Tuning a nanobody against the sulfur relay protein DsrH

This site posed a problem of mixed chemistry: a binder had to cover a small hydrophobic patch while satisfying the acidic, basic and neutral polar side chains around it. The target was DsrH from Rheinheimera, and the binder was a 126-residue nanobody.

Target sequence: MILYQCTGQSTAASPRLLSLITPHDALLFRQDGVYQLLTDQQWPTSKLFALQQDINDRQLPCPPKVQLLSDAEWVELCQKAQQVLLC

Starting nanobody: QVQLQESGGGLVMTGGSLRLSCAVSGRTLSNGAMAWFRQAPGKEREFVSGMDLSDGGTYSADSVKDRFTISRDKTKNTVYLQMNSLKPEDTAVYYCAADPFGTIPLYDEPEEYTYWGQGTQVTVSS

Predicted structure:
Amino acid sequence: MILYQCTGQSTAASPRLLSLITPHDALLFRQDGVYQLLTDQQWPTSKLFALQQDINDRQLPCPPKVQLLSDAEWVELCQKAQQVLLC
Amino acid sequence: QVQLQESGGGLVMTGGSLRLSCAVSGRTLSNGAMAWFRQAPGKEREFVSGMDLSDGGTYSADSVKDRFTISRDKTKNTVYLQMNSLKPEDTAVYYCAADPFGTIPLYDEPEEYTYWGQGTQVTVSS
């Protein structure tokens, strides 16, 4: 499993990057990256995460197919990943 | 931390039934998956049945799908495996497994599960 961390509002929109992501990989939206969850973008994996604090700090709704993580769960997910990349 | 404790194993005659329980302690899982795996002597651990905790969807191995049913009692924080029409080939140690991050599409792979119980023995005699 590769964990892709998305911190910007538009980086996951790249078709080339999205073509590299497999259904076995995970996407984690952090900081301003959480705004990408408000779009109609289809994701190449069902393993979708966001930090609870980043959602709360921005007073955003979260789509029902995204798991919100505490900081401790974020660390646990990173430890489970074979590699952590930016998206 | 998530801690899993299986119970309900034992000796049963062919055609009989057993109900396995997996008590979950520590944090409550609202997402991810829980599953039952089994391992017979000299064989690899194999998937039996699993549940997506976010929507309650269930999955079962073809060999058991008409005989075994996974269920959950949220109020007791417990997952069950109802085993009916038991056969000698069902003899194994049964393990409860959990993962807080989900396992789809790999719900049948042991490596997808972070937390494991110690197992409970099921023996089906002729």

All structures and binding effects described here came from prediction, not from bench experiments. Numbering runs sequentially along each chain, not by an antibody scheme.

In the starting design, Phe101 of CDR3 lay against target Phe49, Leu69, Glu73, Glu76 and Leu77, surrounded by mostly polar contacts. From CDR1, Arg27 paired with target Glu76 and Asn31 rested on target Gln67. Each variant was built on the current lead, initially this design, and compared with it. Substitutions were all in the nanobody, in CDR3 unless noted.

The first variant had threonine in place of Asp99, which had formed a salt bridge with target Lys80. The calculation strongly disfavored it, and no reliable complex emerged. Threonine can hydrogen bond but has no charge, so losing the ion pair was the likely cause.

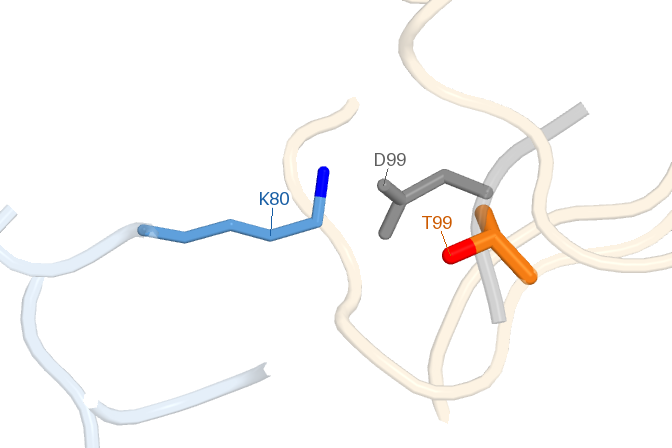
Threonine in place of Asp99 near target Lys80, with the old side chain gray, the new one orange and target residues blue, as in all close-ups. The close-ups each come from a single predicted structure, whose polar contacts are dashed; some don't hold up in repeat predictions, and the text doesn't count them.

Next came isoleucine in place of Pro105, which had only grazed target Pro23. Computed binding went down. Ile105 packed against target Met1, but the nanobody shifted: Arg27 traded target Glu76 for Glu73, and Glu112 lost its salt bridge to target Lys47. The proline may have mattered more for loop shape than for contact.

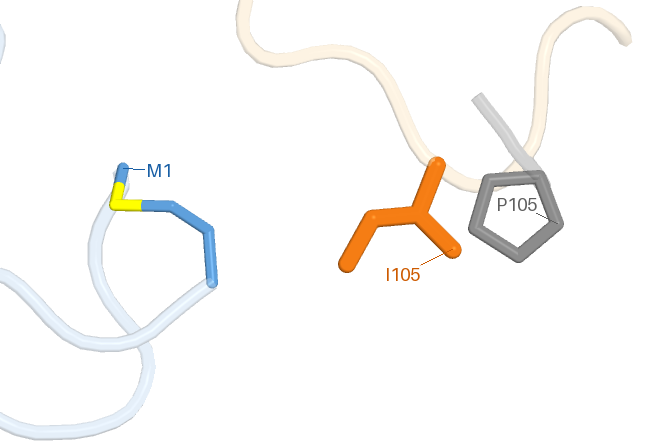
Isoleucine in place of Pro105 near target Met1, with the old binder laid onto the new pose.

Histidine in place of Tyr115 altered a residue that had hydrogen bonded to target Glu76. This was predicted to diminish binding sharply, and the model found no convincing pose. Histidine is shorter and probably could not reach where the tyrosine hydroxyl had.

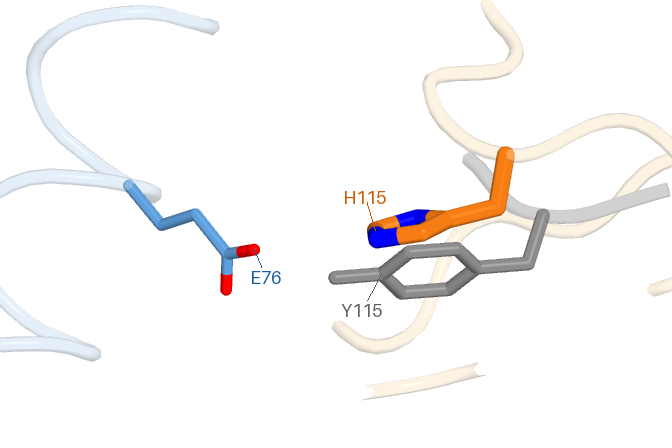
Histidine in place of Tyr115, shown with target Glu76.

Another variant put aspartate in place of Leu106, which had packed against target His24. The calculation favored it, and it became the current lead. Asp106 kept the packing, added a hydrogen bond to His24 and formed a salt bridge with target Lys47, while Glu112 gained one with target Lys80. A carboxylate apparently suited these polar, basic neighbors better than a hydrocarbon did.

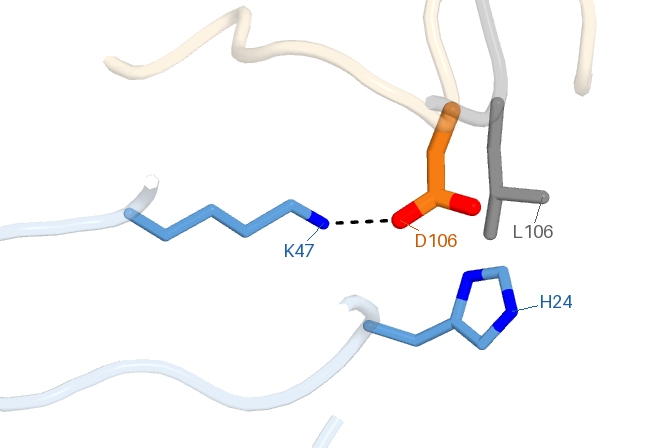
Aspartate in place of Leu106, shown with target His24 and Lys47.

Asparagine in place of Asp99 was then combined with tryptophan in place of both Thr103 and Ile104. The aspartate had paired with target Lys80; the other two had brushed target Lys47, with Ile104 also near target Pro23 and Ser46. Computed binding fell steeply, leaving no trustworthy pose. The lost charge might have been enough, though two bulky rings could also have crowded the loop.

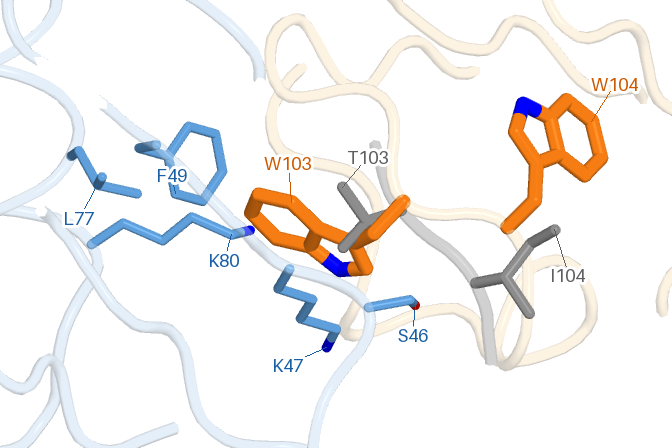
Tryptophan in place of Thr103 and Ile104, with target Ser46, Lys47, Phe49, Leu77 and Lys80.

The following variant carried serine in place of Asp99, tryptophan in place of Asp106 and arginine in place of Tyr115. The old residues had engaged target Lys80, His24 and Lys47, and Glu76, respectively. It was heavily disfavored by the calculation and could not be placed with confidence. With several polar contacts disturbed at once, no single substitution could be blamed.

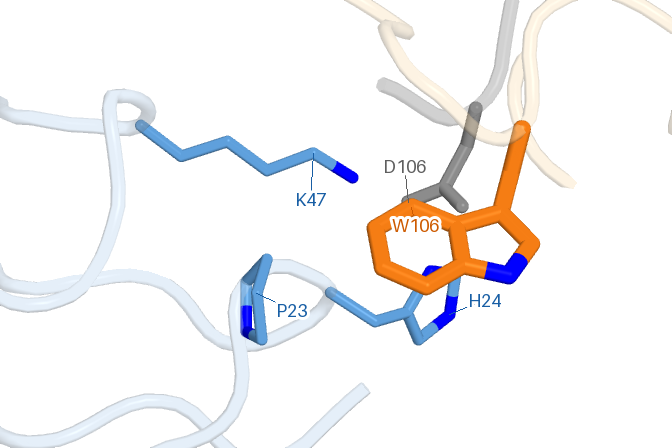
Tryptophan in place of Asp106, with target Pro23, His24 and Lys47.

Serine in place of Tyr107 changed a residue with no consistent target contact. It was predicted to boost binding and was carried forward. Ser107 hydrogen bonded to target Lys47, Thr103 gained a hydrogen bond to target Ser46, and Asp106 now held target His24 through a backbone hydrogen bond instead of its earlier contacts. Removing the large ring may have let the loop settle against this edge of the site.

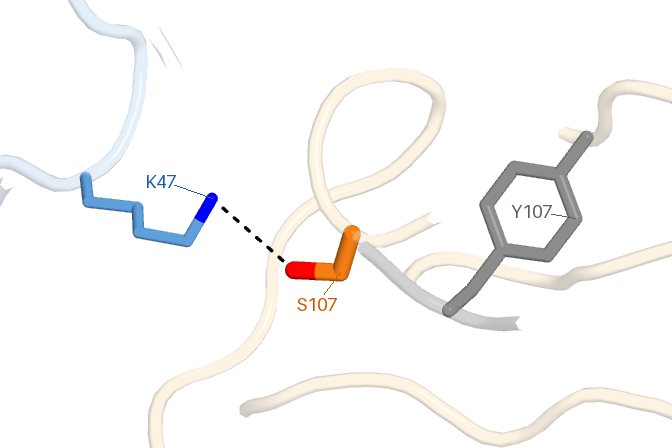
Serine in place of Tyr107, shown with target Lys47.

Then came leucine in place of Arg27 in CDR1, serine in place of Pro100 and aspartate in place of Ser107. Arg27 had paired with target Glu76, the Pro100 backbone had hydrogen bonded to target Gln67, and Ser107 to target Lys47. Computed binding declined. Leu27 made no lasting contact, while Ser100 kept the backbone bond. Asp107 gained a salt bridge to Lys47, but Glu112 lost its own, and Thr103 left target Ser46. The new ion pair seemingly did not repay the losses.

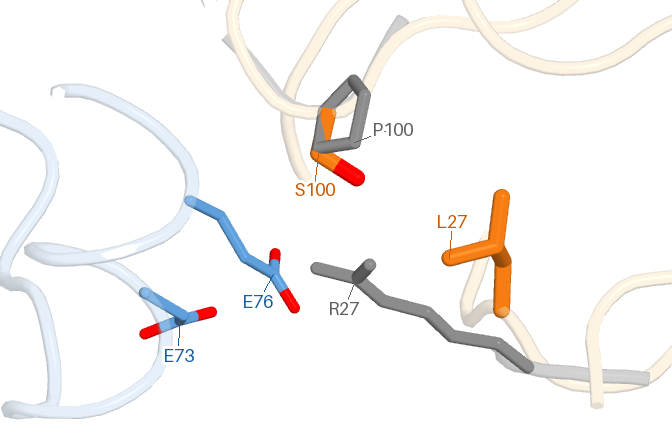
Leucine in place of Arg27 and serine in place of Pro100, with target Glu73 and Glu76.

Glutamine in place of Glu112 was tested alone. The glutamate had a hydrogen bond to target His24, a salt bridge to target Lys47 and a backbone hydrogen bond to target Lys80. The calculation strongly disfavored the variant and gave no dependable pose. Since the two side chains are nearly the same shape, this version of the loop probably relied on the charge.

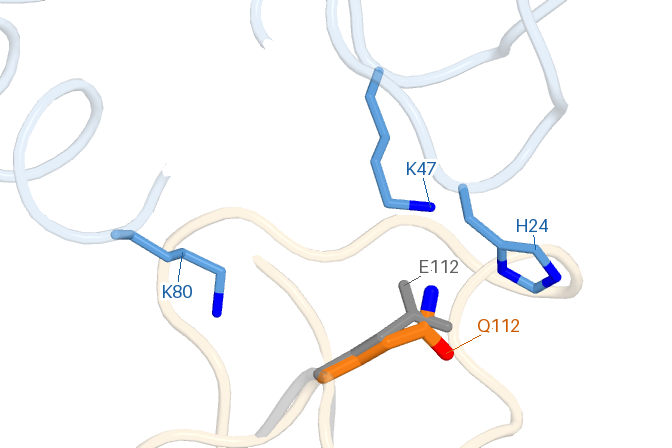
Glutamine in place of Glu112, laid onto the earlier design's pose, with target His24, Lys47 and Lys80.

Glutamine in place of Glu112 was also tried with arginine in place of Pro100 and serine in place of Thr114. Pro100 had its backbone bond to target Gln67, and Thr114 had barely reached target Lys80. Predicted binding dropped a long way. Arg100 formed salt bridges with target Glu73 and Glu76, but the pose moved, Arg27 lost Glu76 and Thr103 lost target Ser46. Gln112 kept only the backbone bond to Lys80. The new arginine may have displaced an existing partner instead of adding to the interface.

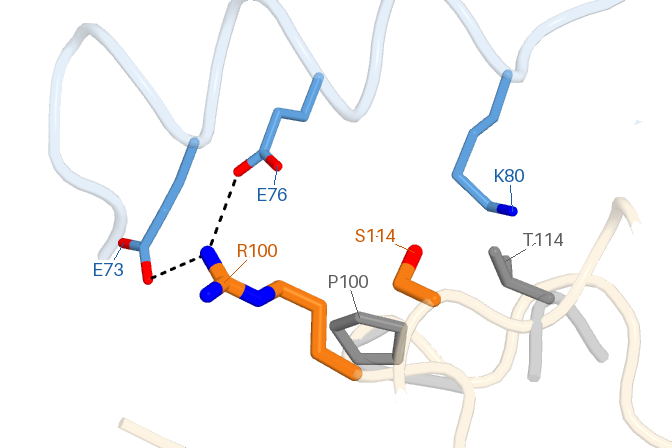
Arginine in place of Pro100 and serine in place of Thr114, with target Glu73, Glu76 and Lys80.

Another combination joined glutamine in place of Glu112 with proline in place of Glu109 and, in CDR2, threonine in place of Asp55. Glu109 had skimmed target His24, and Asp55 had no regular contact. Computed binding went up, and all three substitutions entered the current lead. Pro109 packed on His24, while Gln112 hydrogen bonded to the His24 backbone and kept its backbone bond to target Lys80. Asp108 gained a hydrogen bond to His24 as Asp106 let go, Thr103 bonded to target Lys47, and Ile104 packed on target Pro23. Thr55 stayed out of contact. Proline may have shaped the loop so that glutamine fitted, but neither it nor Thr55 was tested alone.

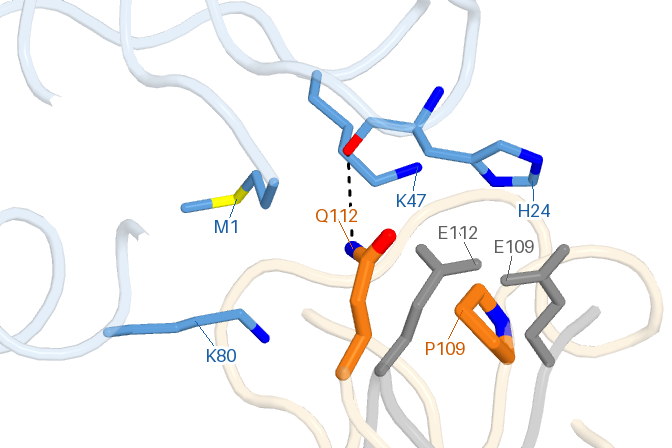
Proline in place of Glu109 and glutamine in place of Glu112, with target Met1, His24, Lys47 and Lys80.

The next variant had aspartate in place of Thr103, leucine in place of Asp108 and threonine in place of Pro109. Thr103 had hydrogen bonded to and packed on target Ser46 and Lys47, Asp108 had bonded to target His24 and paired with Lys47, and Pro109 had rested on His24. The set was predicted to diminish binding greatly, with no credible complex. It likely dismantled much of the network along this edge.

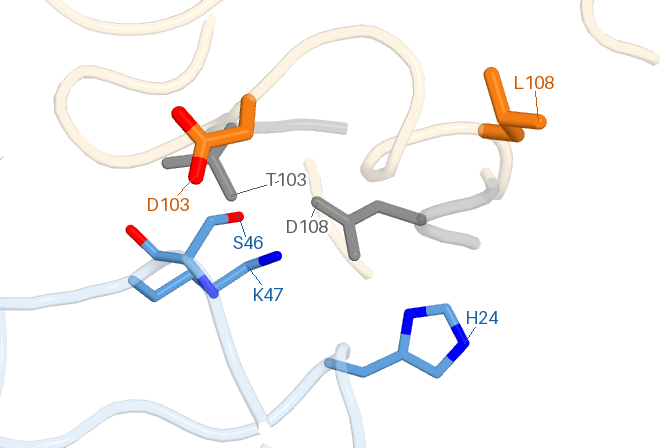
Aspartate in place of Thr103 and leucine in place of Asp108, laid onto the earlier design's pose, with target His24, Ser46 and Lys47.

Alanine in place of Gly102 added a methyl group where the loop had lightly touched target Lys47. The calculation disfavored it. Ala102 made the same faint contact, and although other residues gained contacts with target Glu73 and Lys80, Gln112 lost its bond to the target His24 backbone. Glycine may have allowed a bend that alanine resisted.

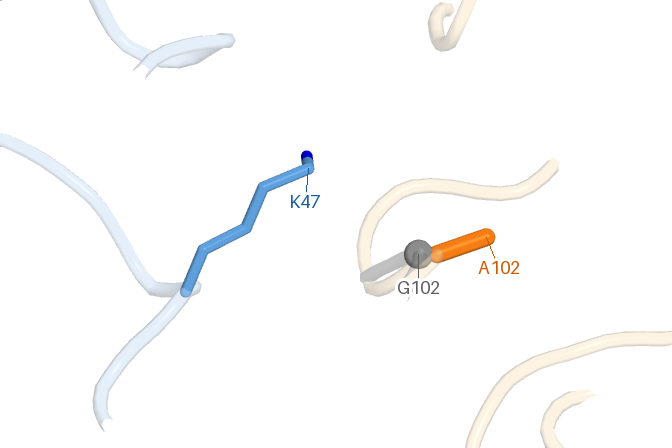
Alanine in place of Gly102, shown with target Lys47.

Leucine in place of Pro100, phenylalanine in place of Thr103 and glycine in place of Ile104 came together. Pro100 by then only brushed target Gln67 and Glu76, Thr103 held target Ser46 and Lys47, and Ile104 lay on target Pro23. Computed binding plunged, and no pose was reliable. Losing the threonine hydroxyl, the isoleucine packing or the proline's rigidity could each have contributed.

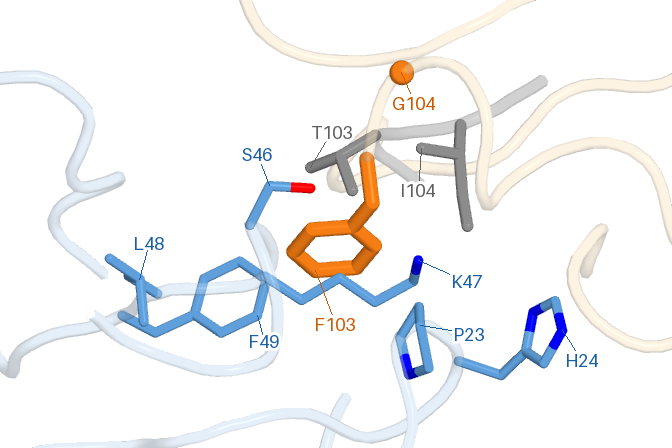
Phenylalanine in place of Thr103 and glycine in place of Ile104, laid onto the earlier design's pose, with target Pro23, His24 and Ser46 through Phe49.

Threonine in place of Asn31 in CDR1 was paired with histidine in place of both Thr114 and Tyr115. The old residues had packed on target Gln67, grazed target Lys80 and hydrogen bonded to target Glu76, respectively. The calculation came out strongly against the variant, without a convincing pose. His115 was the main suspect, having had that effect alone.

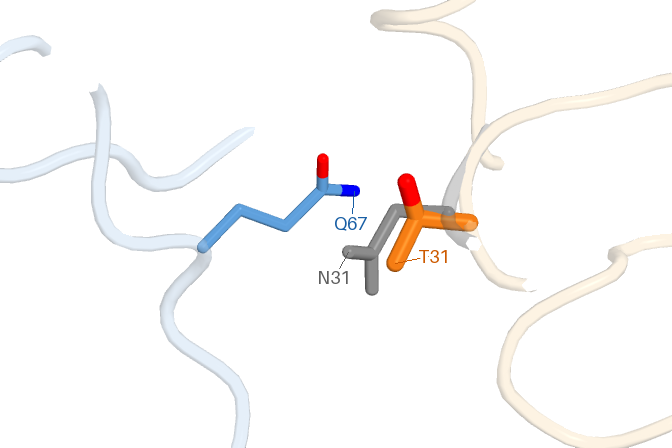
Threonine in place of Asn31, shown with target Gln67.

A further variant had tyrosine in place of Arg27 in CDR1, serine in place of Asp99 and asparagine in place of Pro100. The first two had formed salt bridges with target Glu76 and Lys80, and the proline had made only light contact. Predicted binding was much diminished, and the complex was left uncertain. Removing both ion pairs to the same target helix was a plausible cause.

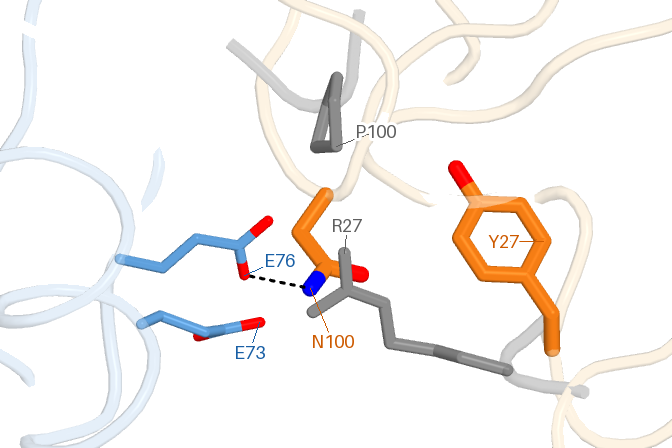
Tyrosine in place of Arg27 and asparagine in place of Pro100, with target Glu73 and Glu76.

Valine in place of Phe101 shrank the side chain lying on target Phe49, Leu69, Glu76 and Leu77. Computed binding went far down. Val101 touched target Leu69, Glu73, Glu76, Leu77 and Lys80 but not Phe49, and the nanobody shifted, breaking the links from Arg27 to Glu76 and from Thr103 to target Ser46. Valine was probably too short to fill the hydrophobic patch.

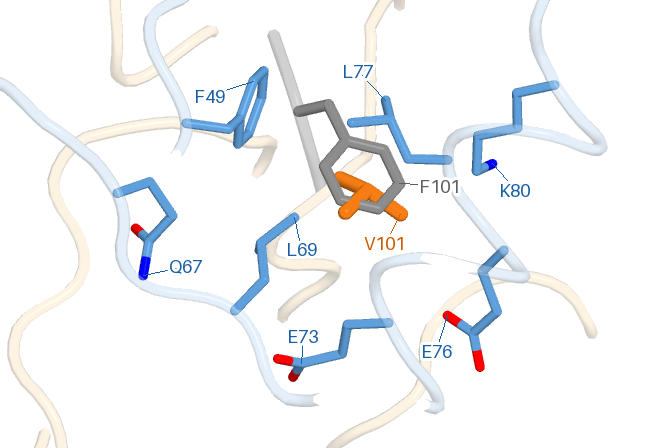
Valine in place of Phe101, with target Phe49, Gln67, Leu69, Glu73, Glu76, Leu77 and Lys80.

Aspartate in place of Ser107 was tried by itself, the serine now only skimming target His24. It was strongly disfavored by the calculation. Asp107 made the same slight contact, Asp106 gained a hydrogen bond to target Ser46, and Ile104 came off target Pro23. These changes hardly explained so large a drop, though a third consecutive aspartate may have brought repulsion within the loop.

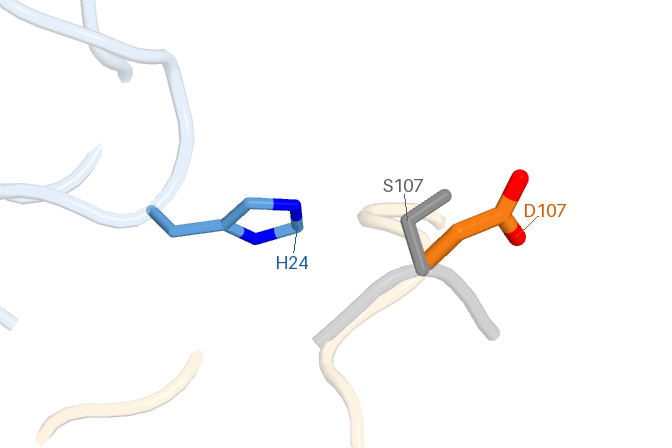
Aspartate in place of Ser107, shown with target His24.

The best design overall carried Thr55, Asp106, Ser107, Pro109 and Gln112. Its predicted binding was far better than that of the start, and its interface was modelled with confidence.

Final nanobody: QVQLQESGGGLVMTGGSLRLSCAVSGRTLSNGAMAWFRQAPGKEREFVSGMDLSTGGTYSADSVKDRFTISRDKTKNTVYLQMNSLKPEDTAVYYCAADPFGTIPDSDPPEQYTYWGQGTQVTVSS

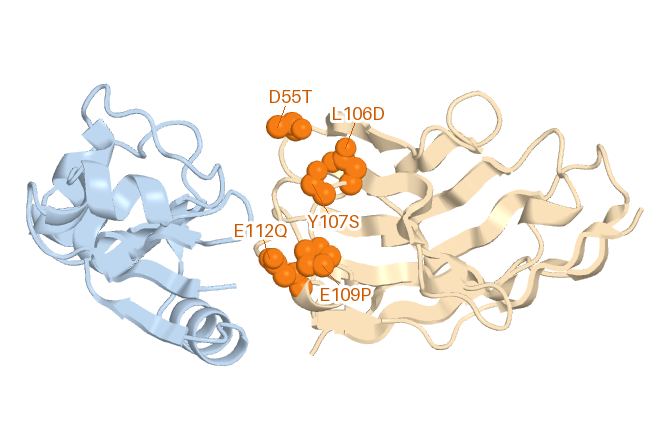
The whole final complex, with the target pale blue, the binder pale orange and side chains that differ from the start as orange spheres.

The predictions favored a large aromatic residue at binder position 101, covering target Phe49, Leu69 and Leu77. Along the neighboring target helix, they favored Asp99 opposite Lys80, with Arg27 and Tyr115 both reaching Glu76. At the target's loops, the preferred arrangement had the Thr103 hydroxyl on Ser46 and Lys47, the Asp108 carboxylate between His24 and Lys47, and Ile104 and Pro109 packing on Pro23 and His24. Gln112 suited the binder only when accompanied by Pro109 and Thr55. Aspartate at 106 and serine at 107 each helped when introduced, though neither remained a main contact.

The calculations argued against removing the charge at 99, shortening the side chains at 101 or 115, replacing Gly102 or Pro105, and adding another acid at 107. New salt bridges were no guarantee of better predicted binding, particularly when established contacts were lost in exchange.